# Side-chain swaps in a minibinder for a PemK-like protein

The starting design is an 88-residue helical minibinder that lies against a PemK-like protein from a Vulcanimicrobiota bacterium. All structures and changes in binding here come from computation, not experiment.

Target: MTPGSIVVVDWRDALPESGEPSKQRPAVVVGRGDLFHGDFGYLLVVPLTGDAAMCIAEASVEVPPTRENYCSKRCYALSWNVQSVPKRRVRATEARVTAAELKAIRDQIARLVER

Starting binder: SGKISFEEFDDFLYELALRAAEKFDDPELVQDVGAQLAVVAGAAKEKGDEVDLDIKERVEAIFDEFEATEGTEDEADAMFDKFDAVMN

Computed backbone of the complex, before any changes:
């Protein structure tokens, strides 16, 4: 699982009504491969959603459907909801976002934590 | 029974994702179904360059059952569990 990979995260044990992602939901891997590679037991991910109402200006990236991302309708990467997840919750896929989309997501995350 | 290439199976799975998008209006559900199918593709790729035709037929039957429902989140989760059983 490399940066730009789409994965499915098992959030079925999230607290009900917490505002956390719930169920088994797709996400984009955004953490640096050199930091999260190997024995480190976590990934840094951004949820994907089909729900445009979840978007925040300058903190979400539109992901148009492509053969490579397995989105059959427009999706949104929620950069504002970046989070660390244990690798044991994560299922790999063959799907990916584009390099430009990954860069846009990472740029948004950097601006969100920039002084 | 026969076999198909991974590329043929991958194309078939993407076609199912498109069918879900045509059948259901819920954008969250449609995204989830696409992601499930991408997991199935990843599992098949891990096993090799060819896929048993029986696997394709079982996956199609599971999807057809889901497509005939109202498409609730619970029904999609049940479908995902059935896909896991086929691929493992």
């Amino acid at each position: 699982m490399t940066p730009g990979s789409i994965v499915v995260v098992d959030w079925r044990d999230a607290l009900p009504e917490s505002g956390e992602p719930s169920k088994q939901r797709p996400a984009v891997v955004v953490g640096r491969g050199d930091l999260f590679h190997g024995d480190f037991g976590y990934l840094l991910v951004v949820p994907l959603t089909g729900d445009a109402a979840m978007c925040i200006a300058e903190a979400s990236v539109e992901v148009p459907p492509t053969r490579e991302n397995y989105c059959s309708k427009r999706c949104y990467a929620l950069s504002w909801n970046v989070q660390s997840v244990p690798k044991r919750r994560v299922r790999a896929t063959e799907a990916r976002v584009t390099a430009a989309e990954l860069k846009a997501i990472r740029d948004q995350i950097a601006r969100l934590v920039e002084r | 029974s026969g076999k198909i290439s991974f590329e043929e199976f991958d194309d078939f799975l993407y076609e199912l994702a498109l069918r879900a998008a045509e059948k259901f209006d819920d954008p969250e559900l449609v995204q989830d179904v696409g992601a499930q199918l991408a997991v199935v593709a990843g599992a098949a790729k891990e096993k090799g360059d060819e896929v048993d035709l029986d696997i394709k037929e079982r996956v199609e039957a599971i999807f057809d059952e889901f497509e005939a429902t109202e498409g609730t989140e619970d029904e999609a989760d049940a479908m995902f569990d059935k896909f896991d059983a086929v691929m493992n």

Binder helix 1 follows the target loop carrying Arg67, Tyr70 and Ser72. Helix 2 stretches from target Arg25 to Glu94, while helix 4 reaches target Lys23 and Arg91. Each mutant is built from, and compared with, the best binder so far, the incumbent.

## Glu28 to Gln, Ala41 to Trp

Q: In helix 2, Glu28 salt-bridges target Arg25 and Ala41 touches target Glu94. Would this mutant's predicted binding be weaker or stronger?

A: Weaker, most likely. Trp41 still meets Glu94 and Gln28 hydrogen-bonds to target Thr49, but a neutral amide cannot form the salt bridge, a plausible cost.

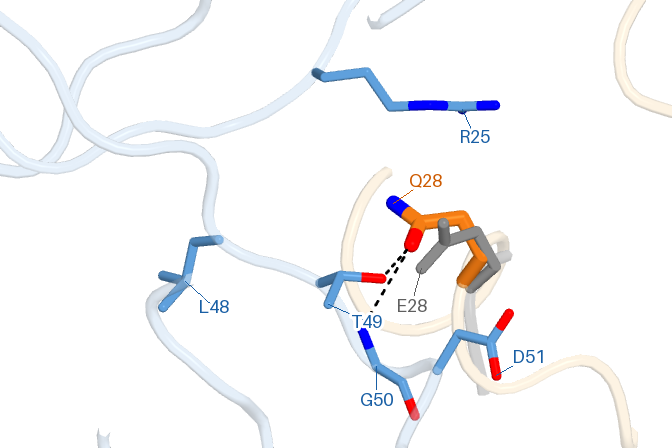
Glu28 to Gln near target Arg25 and Thr49, with the old side chain gray, the new one orange and target residues blue. These views use one predicted model apiece and draw its polar contacts as dashes; the text follows the consensus of the predictions, so the two can differ.

## Ala17 to Thr, Ala21 to Gln

Q: Both helix 1 alanines meet target Ser72, Ala17 through a backbone hydrogen bond. Is this mutant worth pursuing?

A: No, it is predicted to bind worse. Thr17 touches target Tyr70 and the Ser72 bond disappears. Larger side chains may push the loop away.

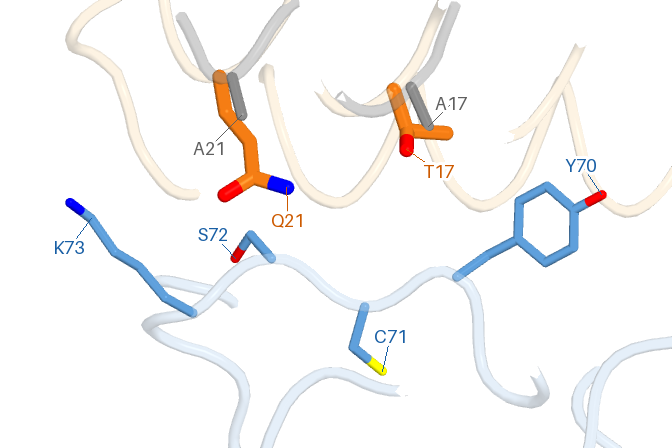
Ala17 to Thr and Ala21 to Gln near target Tyr70 and Ser72.

## Tyr14 to Asp, Ala38 to Val

Q: Tyr14 covers target Thr66, Arg67 and Tyr70. Ala38 nestles against target Tyr70 and Thr93, its backbone bonded to Glu94's. Is this mutant expected to lose grip?

A: Yes, its predicted grip loosens greatly, and no reliable pose emerges. Either the missing ring or crowding by branched valine could be responsible.

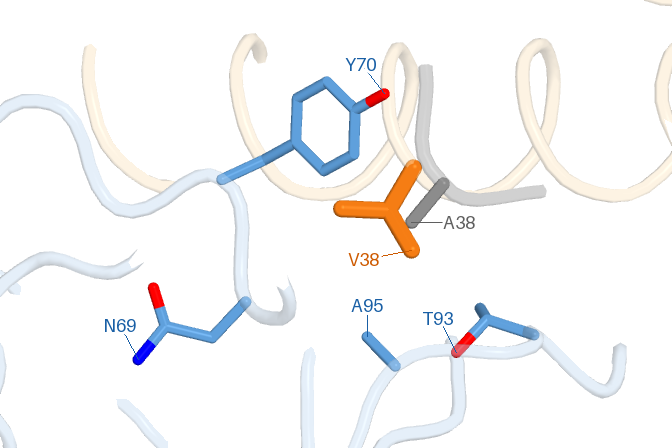
Ala38 to Val near target Tyr70 and Thr93.

## Leu13 to Asp, Ala38 to Val

Q: Leu13, like Ala38, rests against target Tyr70. Would predicted binding be weaker or stronger?

A: Much weaker, most likely, with the placement uncertain. Suspicion falls on the recurring valine, though a charge replacing leucine could also hurt.

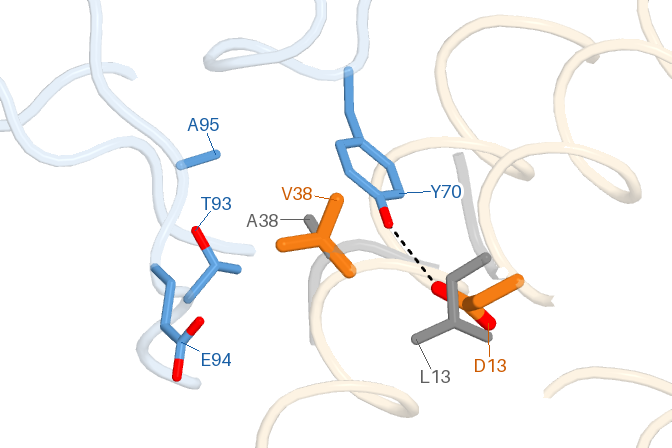
Ala38 to Val and Leu13 to Asp near target Tyr70 and Thr93.

## Tyr14 to Leu, Phe24 to Leu, Asp25 to Asn, Gly42 to Ala

Q: Tyr14 covers the target's Tyr70 loop, and Phe24 makes a backbone bond with target Lys73. Asp25 grazes that lysine, and Gly42 grazes target Thr93 and Glu94. Is this mutant worth pursuing?

A: No, modelled binding is worse. Ala42 fits against Thr93 and Glu94, but the Lys73 bond goes and Leu14 makes no lasting contact. Leucine may lack the ring's reach.

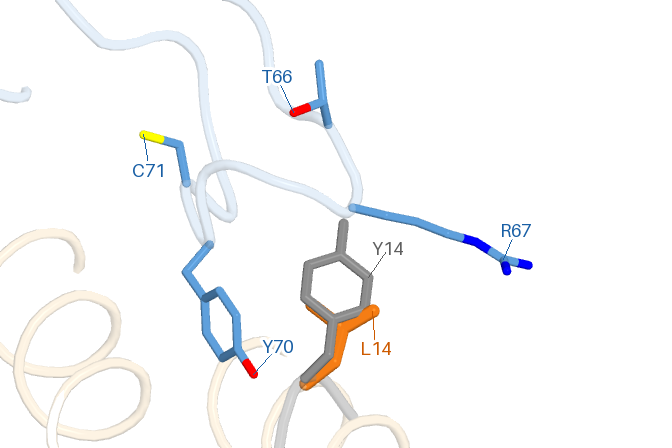
Tyr14 to Leu near target Thr66, Arg67 and Tyr70.

## Phe24 to Ile, Ala38 to Arg

Q: Phe24 bonds to target Lys73 from a loop, and Ala38 sits against target Tyr70 and Thr93. Is this mutant expected to lose grip?

A: Yes, a large loss is predicted. Ile24 only skims Lys73, and Arg38 brings positive charge near target Arg67, probably causing repulsion.

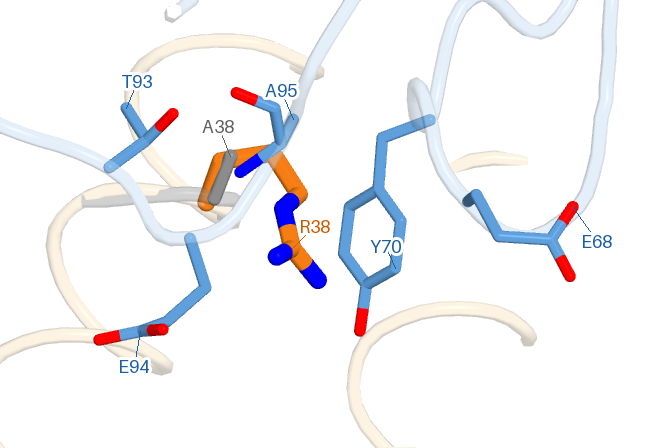
Ala38 to Arg near target Tyr70, Thr93 and Ala95.

## Gln31 to Asn, Lys45 to Arg

Q: In helix 2, Gln31 touches target Pro26 and Cys75, and Lys45 touches target Glu94. Would modelled binding be weaker or stronger?

A: Stronger, most likely, so this mutant becomes the incumbent. The shorter Asn31 hydrogen-bonds to the backbone of target Leu48, and Arg45 salt-bridges Glu94. Either could explain the gain.

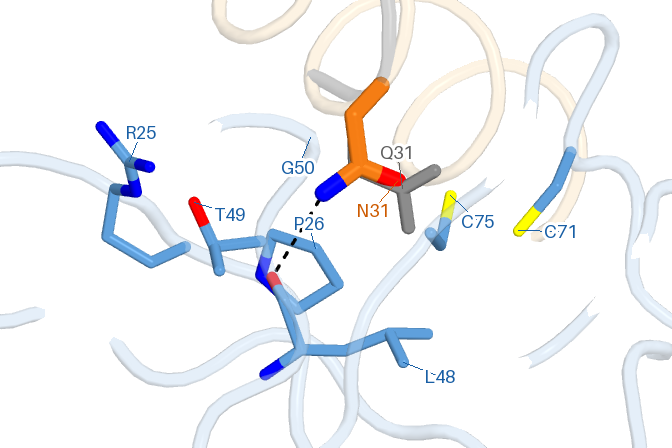
Gln31 to Asn near target Pro26, Leu48 and Cys75.

## Glu28 to Arg, Asp32 to Ser, Ala41 to Ile, Glu73 to Arg

Q: Glu28, Asp32 and helix 4's Glu73 pair with target Arg25 or Lys23, while Ala41 touches target Glu94. Is this mutant worth pursuing?

A: No, predicted binding is far worse, with no dependable pose. The new arginines probably repel this positive patch.

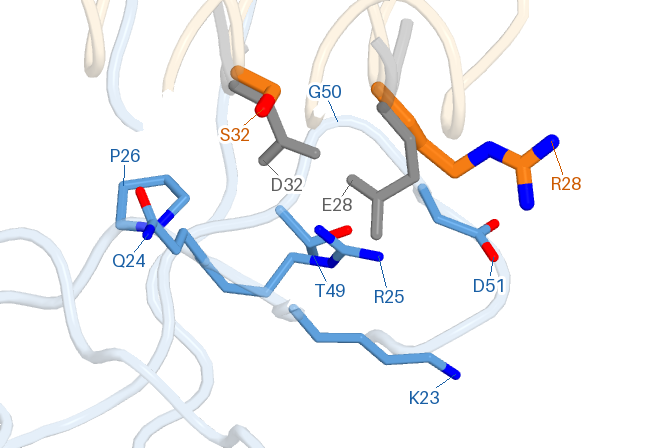
Glu28 to Arg and Asp32 to Ser near target Lys23 and Arg25.

## Asn31 to Asp, Asp32 to Phe, Leu37 to Phe, Asp81 to Ile

Q: Asn31 bonds to target Leu48, Asp32 bridges target Lys23 and Arg25, and Leu37 touches target Tyr70. Asp81 has no regular partner. Is this mutant expected to lose grip?

A: Yes, its modelled grip loosens. Phe37 keeps Tyr70, but Phe32 trades the bridges for contact with target Gln24. Asp31 bonds to target Gly50 instead, perhaps because it cannot donate a hydrogen bond to Leu48.

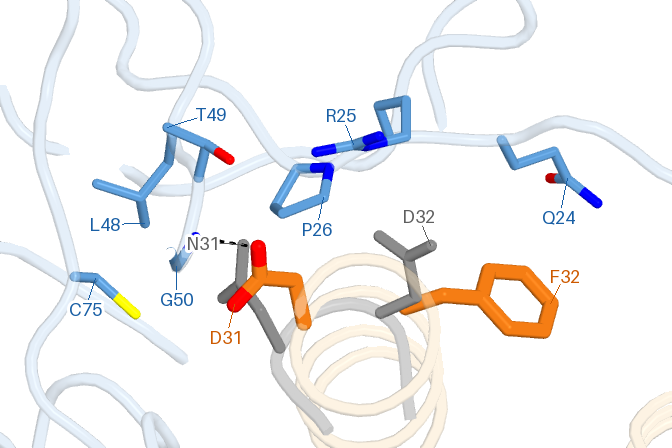
Asn31 to Asp and Asp32 to Phe near target Gln24, Arg25 and Leu48.

## Glu28 to Gln, Asn31 to His

Q: Glu28 pairs with target Arg25, and Asn31 bonds to target Leu48. Would computed binding be weaker or stronger?

A: Much weaker, most likely. His31 keeps the Leu48 bond and adds contact with target Pro26 and Thr49. The missing salt bridge or a crowded ring may outweigh that.

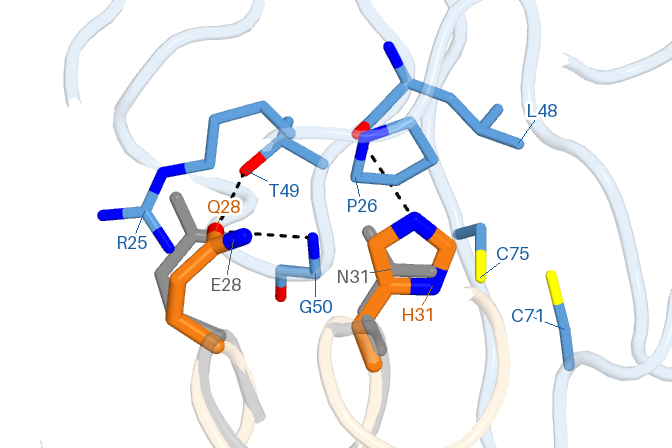
Asn31 to His and Glu28 to Gln near target Arg25, Pro26 and Leu48.

## Leu13 to Gln, Leu18 to Ala, Glu28 to Met, Arg45 to Lys

Q: The leucines touch target Tyr70 and Ser72, respectively, while Glu28 and Arg45 pair with target Arg25 and Glu94. Is this mutant worth pursuing?

A: No, it is expected to bind worse. Gln13 keeps Tyr70, but Ala18 hardly reaches Ser72. Met28 and Lys45 touch their partners without salt bridges, a likely cost.

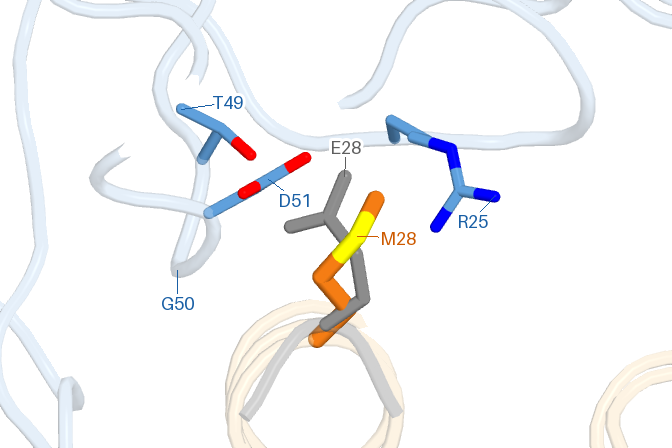
Glu28 to Met near target Arg25, Gly50 and Asp51.

## Asp32 to Glu, Phe80 to Tyr

Q: Asp32 bridges target Lys23 and Arg25, while helix 4's Phe80 now has no steady partner. Is this mutant expected to lose grip?

A: Yes, its predicted grip loosens. Tyr80 meets target Gln24, but Glu32 loses the bridges despite its charge. Binder contacts with target Ser72 and Lys73 also shift, leaving the cause unclear.

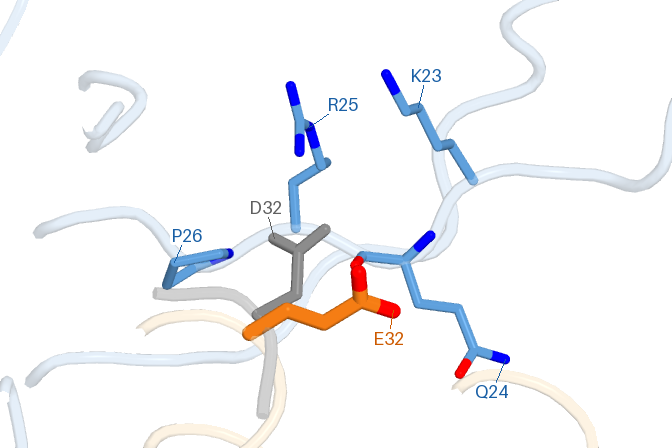
Asp32 to Glu near target Lys23 and Arg25.

## Asp32 to Ile, Gly42 to Leu

Q: Asp32 pairs with target Lys23 and Arg25, and Gly42 skims target Thr93 and Glu94. Would predicted binding be weaker or stronger?

A: Probably neither; it is roughly equal, and the incumbent stays. Ile32 leans on Arg25 and Leu42 covers target Ala92 to Glu94. Binder Glu73 picks up Arg25, perhaps compensating.

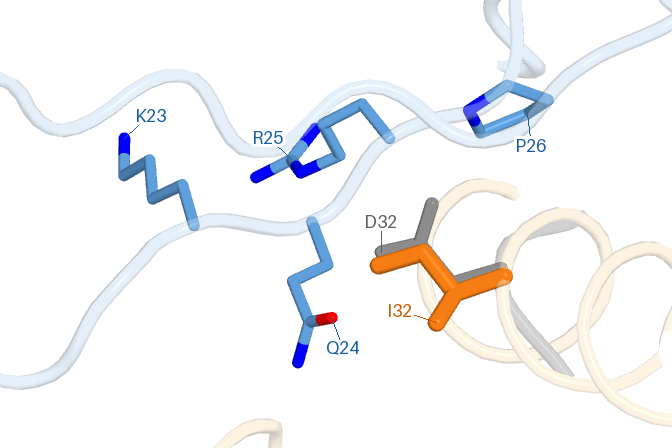
Asp32 to Ile near target Lys23 and Arg25.

## Gln36 to Asp, Asp81 to Tyr

Q: Gln36 brushes target Val8, Gln24 and Arg91, while Asp81 makes no lasting contact. Is this mutant worth pursuing?

A: No, computed binding is worse. Tyr81 hydrogen-bonds to target Arg12, and Asp36 brushes only Gln24. These contacts do not explain the decline.

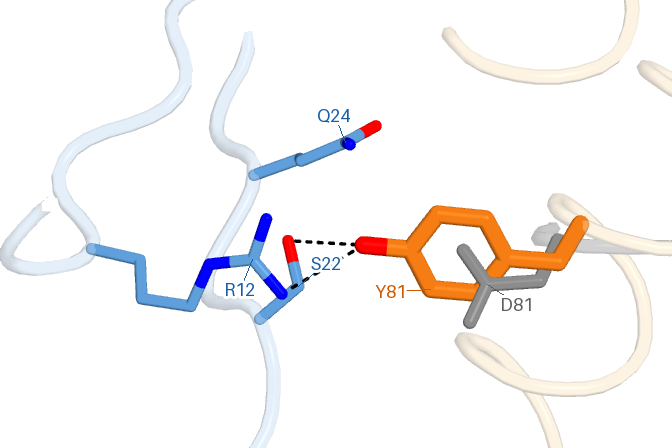
Asp81 to Tyr near target Arg12 and Gln24.

## Asp11 to Ile, Pro27 to Thr, Val39 to Ser, Arg45 to His

Q: Asp11 and Arg45 pair with target Arg67 and Glu94, while Pro27 and Val39 touch target Gly50 and Val8. Is this mutant expected to lose grip?

A: Yes, severely in the prediction, with no trustworthy pose. Giving up both charge pairs and a nonpolar contact may be too much at once.

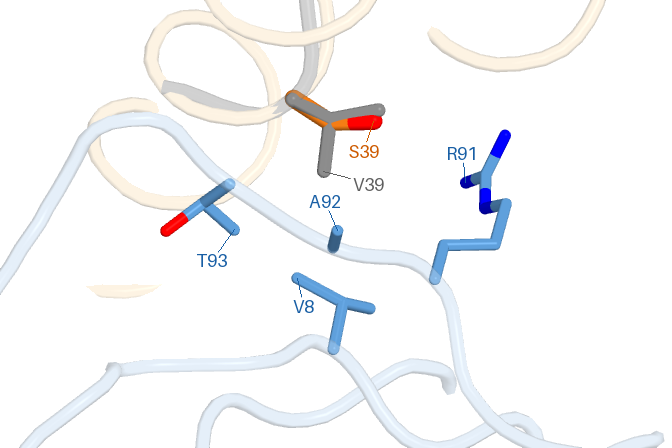
Val39 to Ser near target Val8 and Arg91, with the mutant laid onto the earlier design's pose.

## Val30 to Phe, Asp77 to Asn

Q: Val30 rests against target Lys73, and Asp77 grazes target Gln24. Would modelled binding be weaker or stronger?

A: Weaker, most likely. Asn77 changes little, while Phe30 also reaches target Gly50. Backbone bonds with target Ser72 and Lys73 vanish, suggesting that the ring displaces this loop.

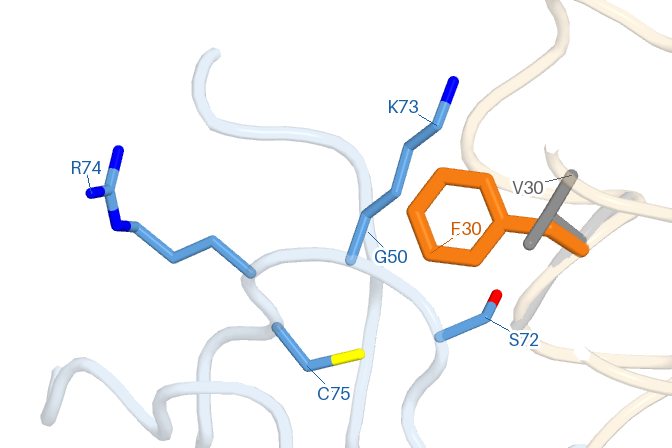
Val30 to Phe near target Gly50 and Lys73.

## Asp10 to Ser, Glu28 to Asp, Val30 to Ala, Asp32 to Ser

Q: Asp10 bonds to target Arg67 and Tyr70, Glu28 and Asp32 pair with target Arg25, and Val30 touches target Lys73. Is this mutant worth pursuing?

A: Yes, it is predicted to bind better and becomes the incumbent. Ser10 hydrogen-bonds to both old partners, Asp28 keeps its salt bridge and Ala30 keeps Lys73, while Ser32 makes only light contact. Binder Ala21 gains a backbone bond with Lys73. Smaller side chains may allow a closer fit, though no swap is isolated.

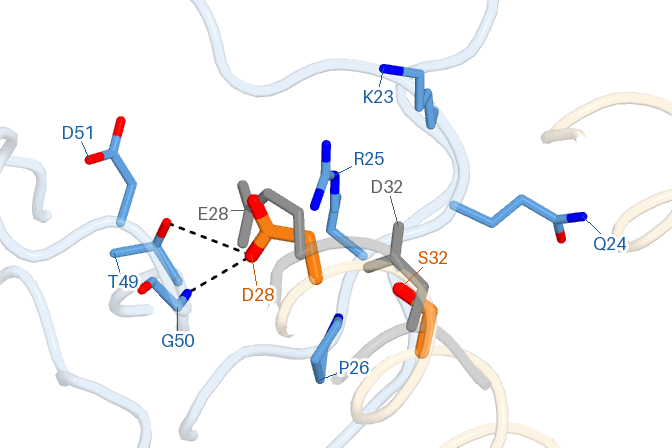
Glu28 to Asp and Asp32 to Ser near target Arg25 and Gly50.

## Glu7 to Asp, Asp11 to Gln, Asp28 to Gln, Ala38 to His

Q: Glu7 grazes target Arg67, Asp11 and Asp28 pair with target Arg67 and Arg25, and Ala38 adjoins target Tyr70. Is this mutant expected to lose grip?

A: Yes, its predicted grip loosens greatly and its placement is unresolved. Neutralized acids and bulk at position 38 are both plausible causes.

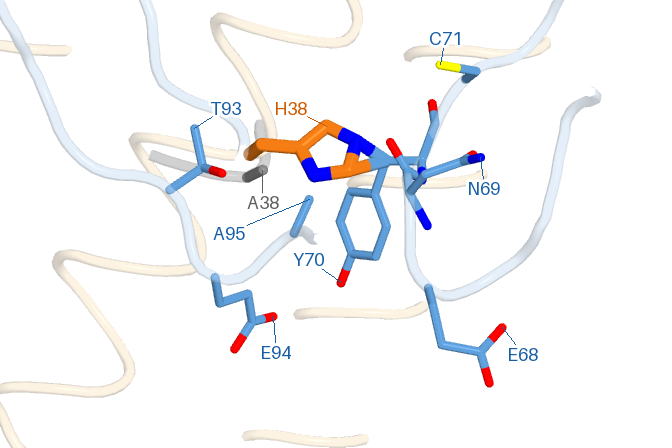
Ala38 to His near target Tyr70, Thr93 and Glu94.

## Ala30 to Phe, Gln36 to Arg, Leu37 to Arg, Val39 to Met

Q: Ala30 touches target Lys73, Gln36 now hydrogen-bonds to target Arg91, and Leu37 skims target Tyr70. Val39 meets target Val8, Arg91 and Thr93. Would computed binding be weaker or stronger?

A: Much weaker, most likely, with no convincing pose. Arg36 may repel Arg91, and the added bulk may crowd helix 2 off the target.

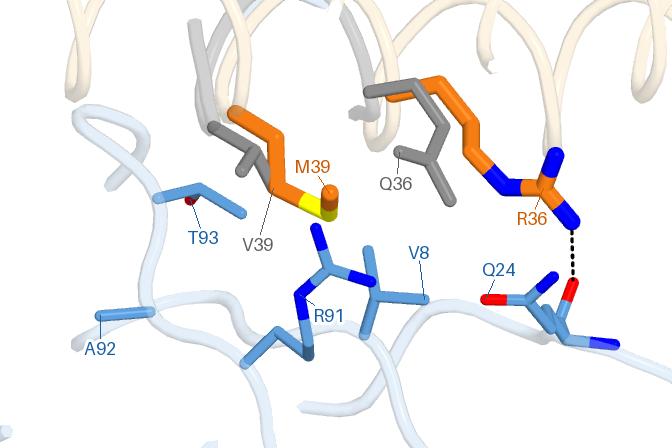
Val39 to Met and Gln36 to Arg near target Val8 and Arg91.

## The final design

The best design carries Asp10 to Ser, Glu28 to Asp, Val30 to Ala, Gln31 to Asn, Asp32 to Ser and Lys45 to Arg. It is predicted to bind far better than the start, with a confidently modelled interface.

Final binder: SGKISFEEFSDFLYELALRAAEKFDDPDLANSVGAQLAVVAGAAREKGDEVDLDIKERVEAIFDEFEATEGTEDEADAMFDKFDAVMN

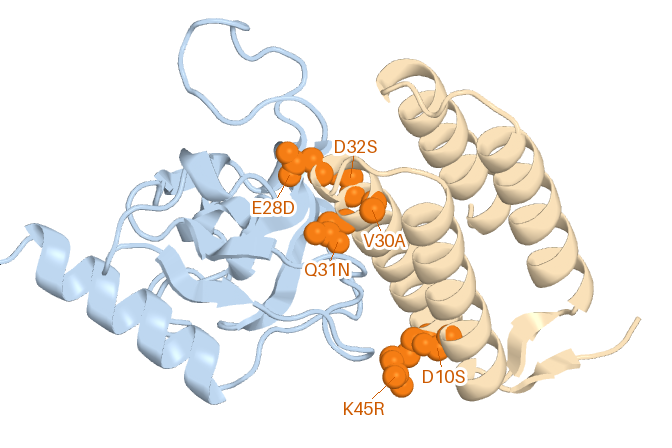
The final complex, with the target pale blue, the binder pale orange and side chains that differ from the start as orange spheres.

## What this target wants

The predictions favor acids at binder positions 11 and 28, facing target Arg67 and Arg25, and Arg45 opposite target Glu94. Binder Glu73 and Asp84 also pair with target Lys23 and Arg91. Positions 10 and 32 can do without a charge.

They also favor Tyr14 across the target's Tyr70 loop, nonpolar Val39 against target Val8, and alanines at binder positions 17, 21, 30 and 38. Compact, polar Asn31 bonds to target backbone, finally at Ser72 and Lys73.

The changes to avoid are enlarging Ala38, removing the negative charge at binder position 28, and placing arginine near the target's positive residues. Because the swaps always come in groups, these preferences remain inferences.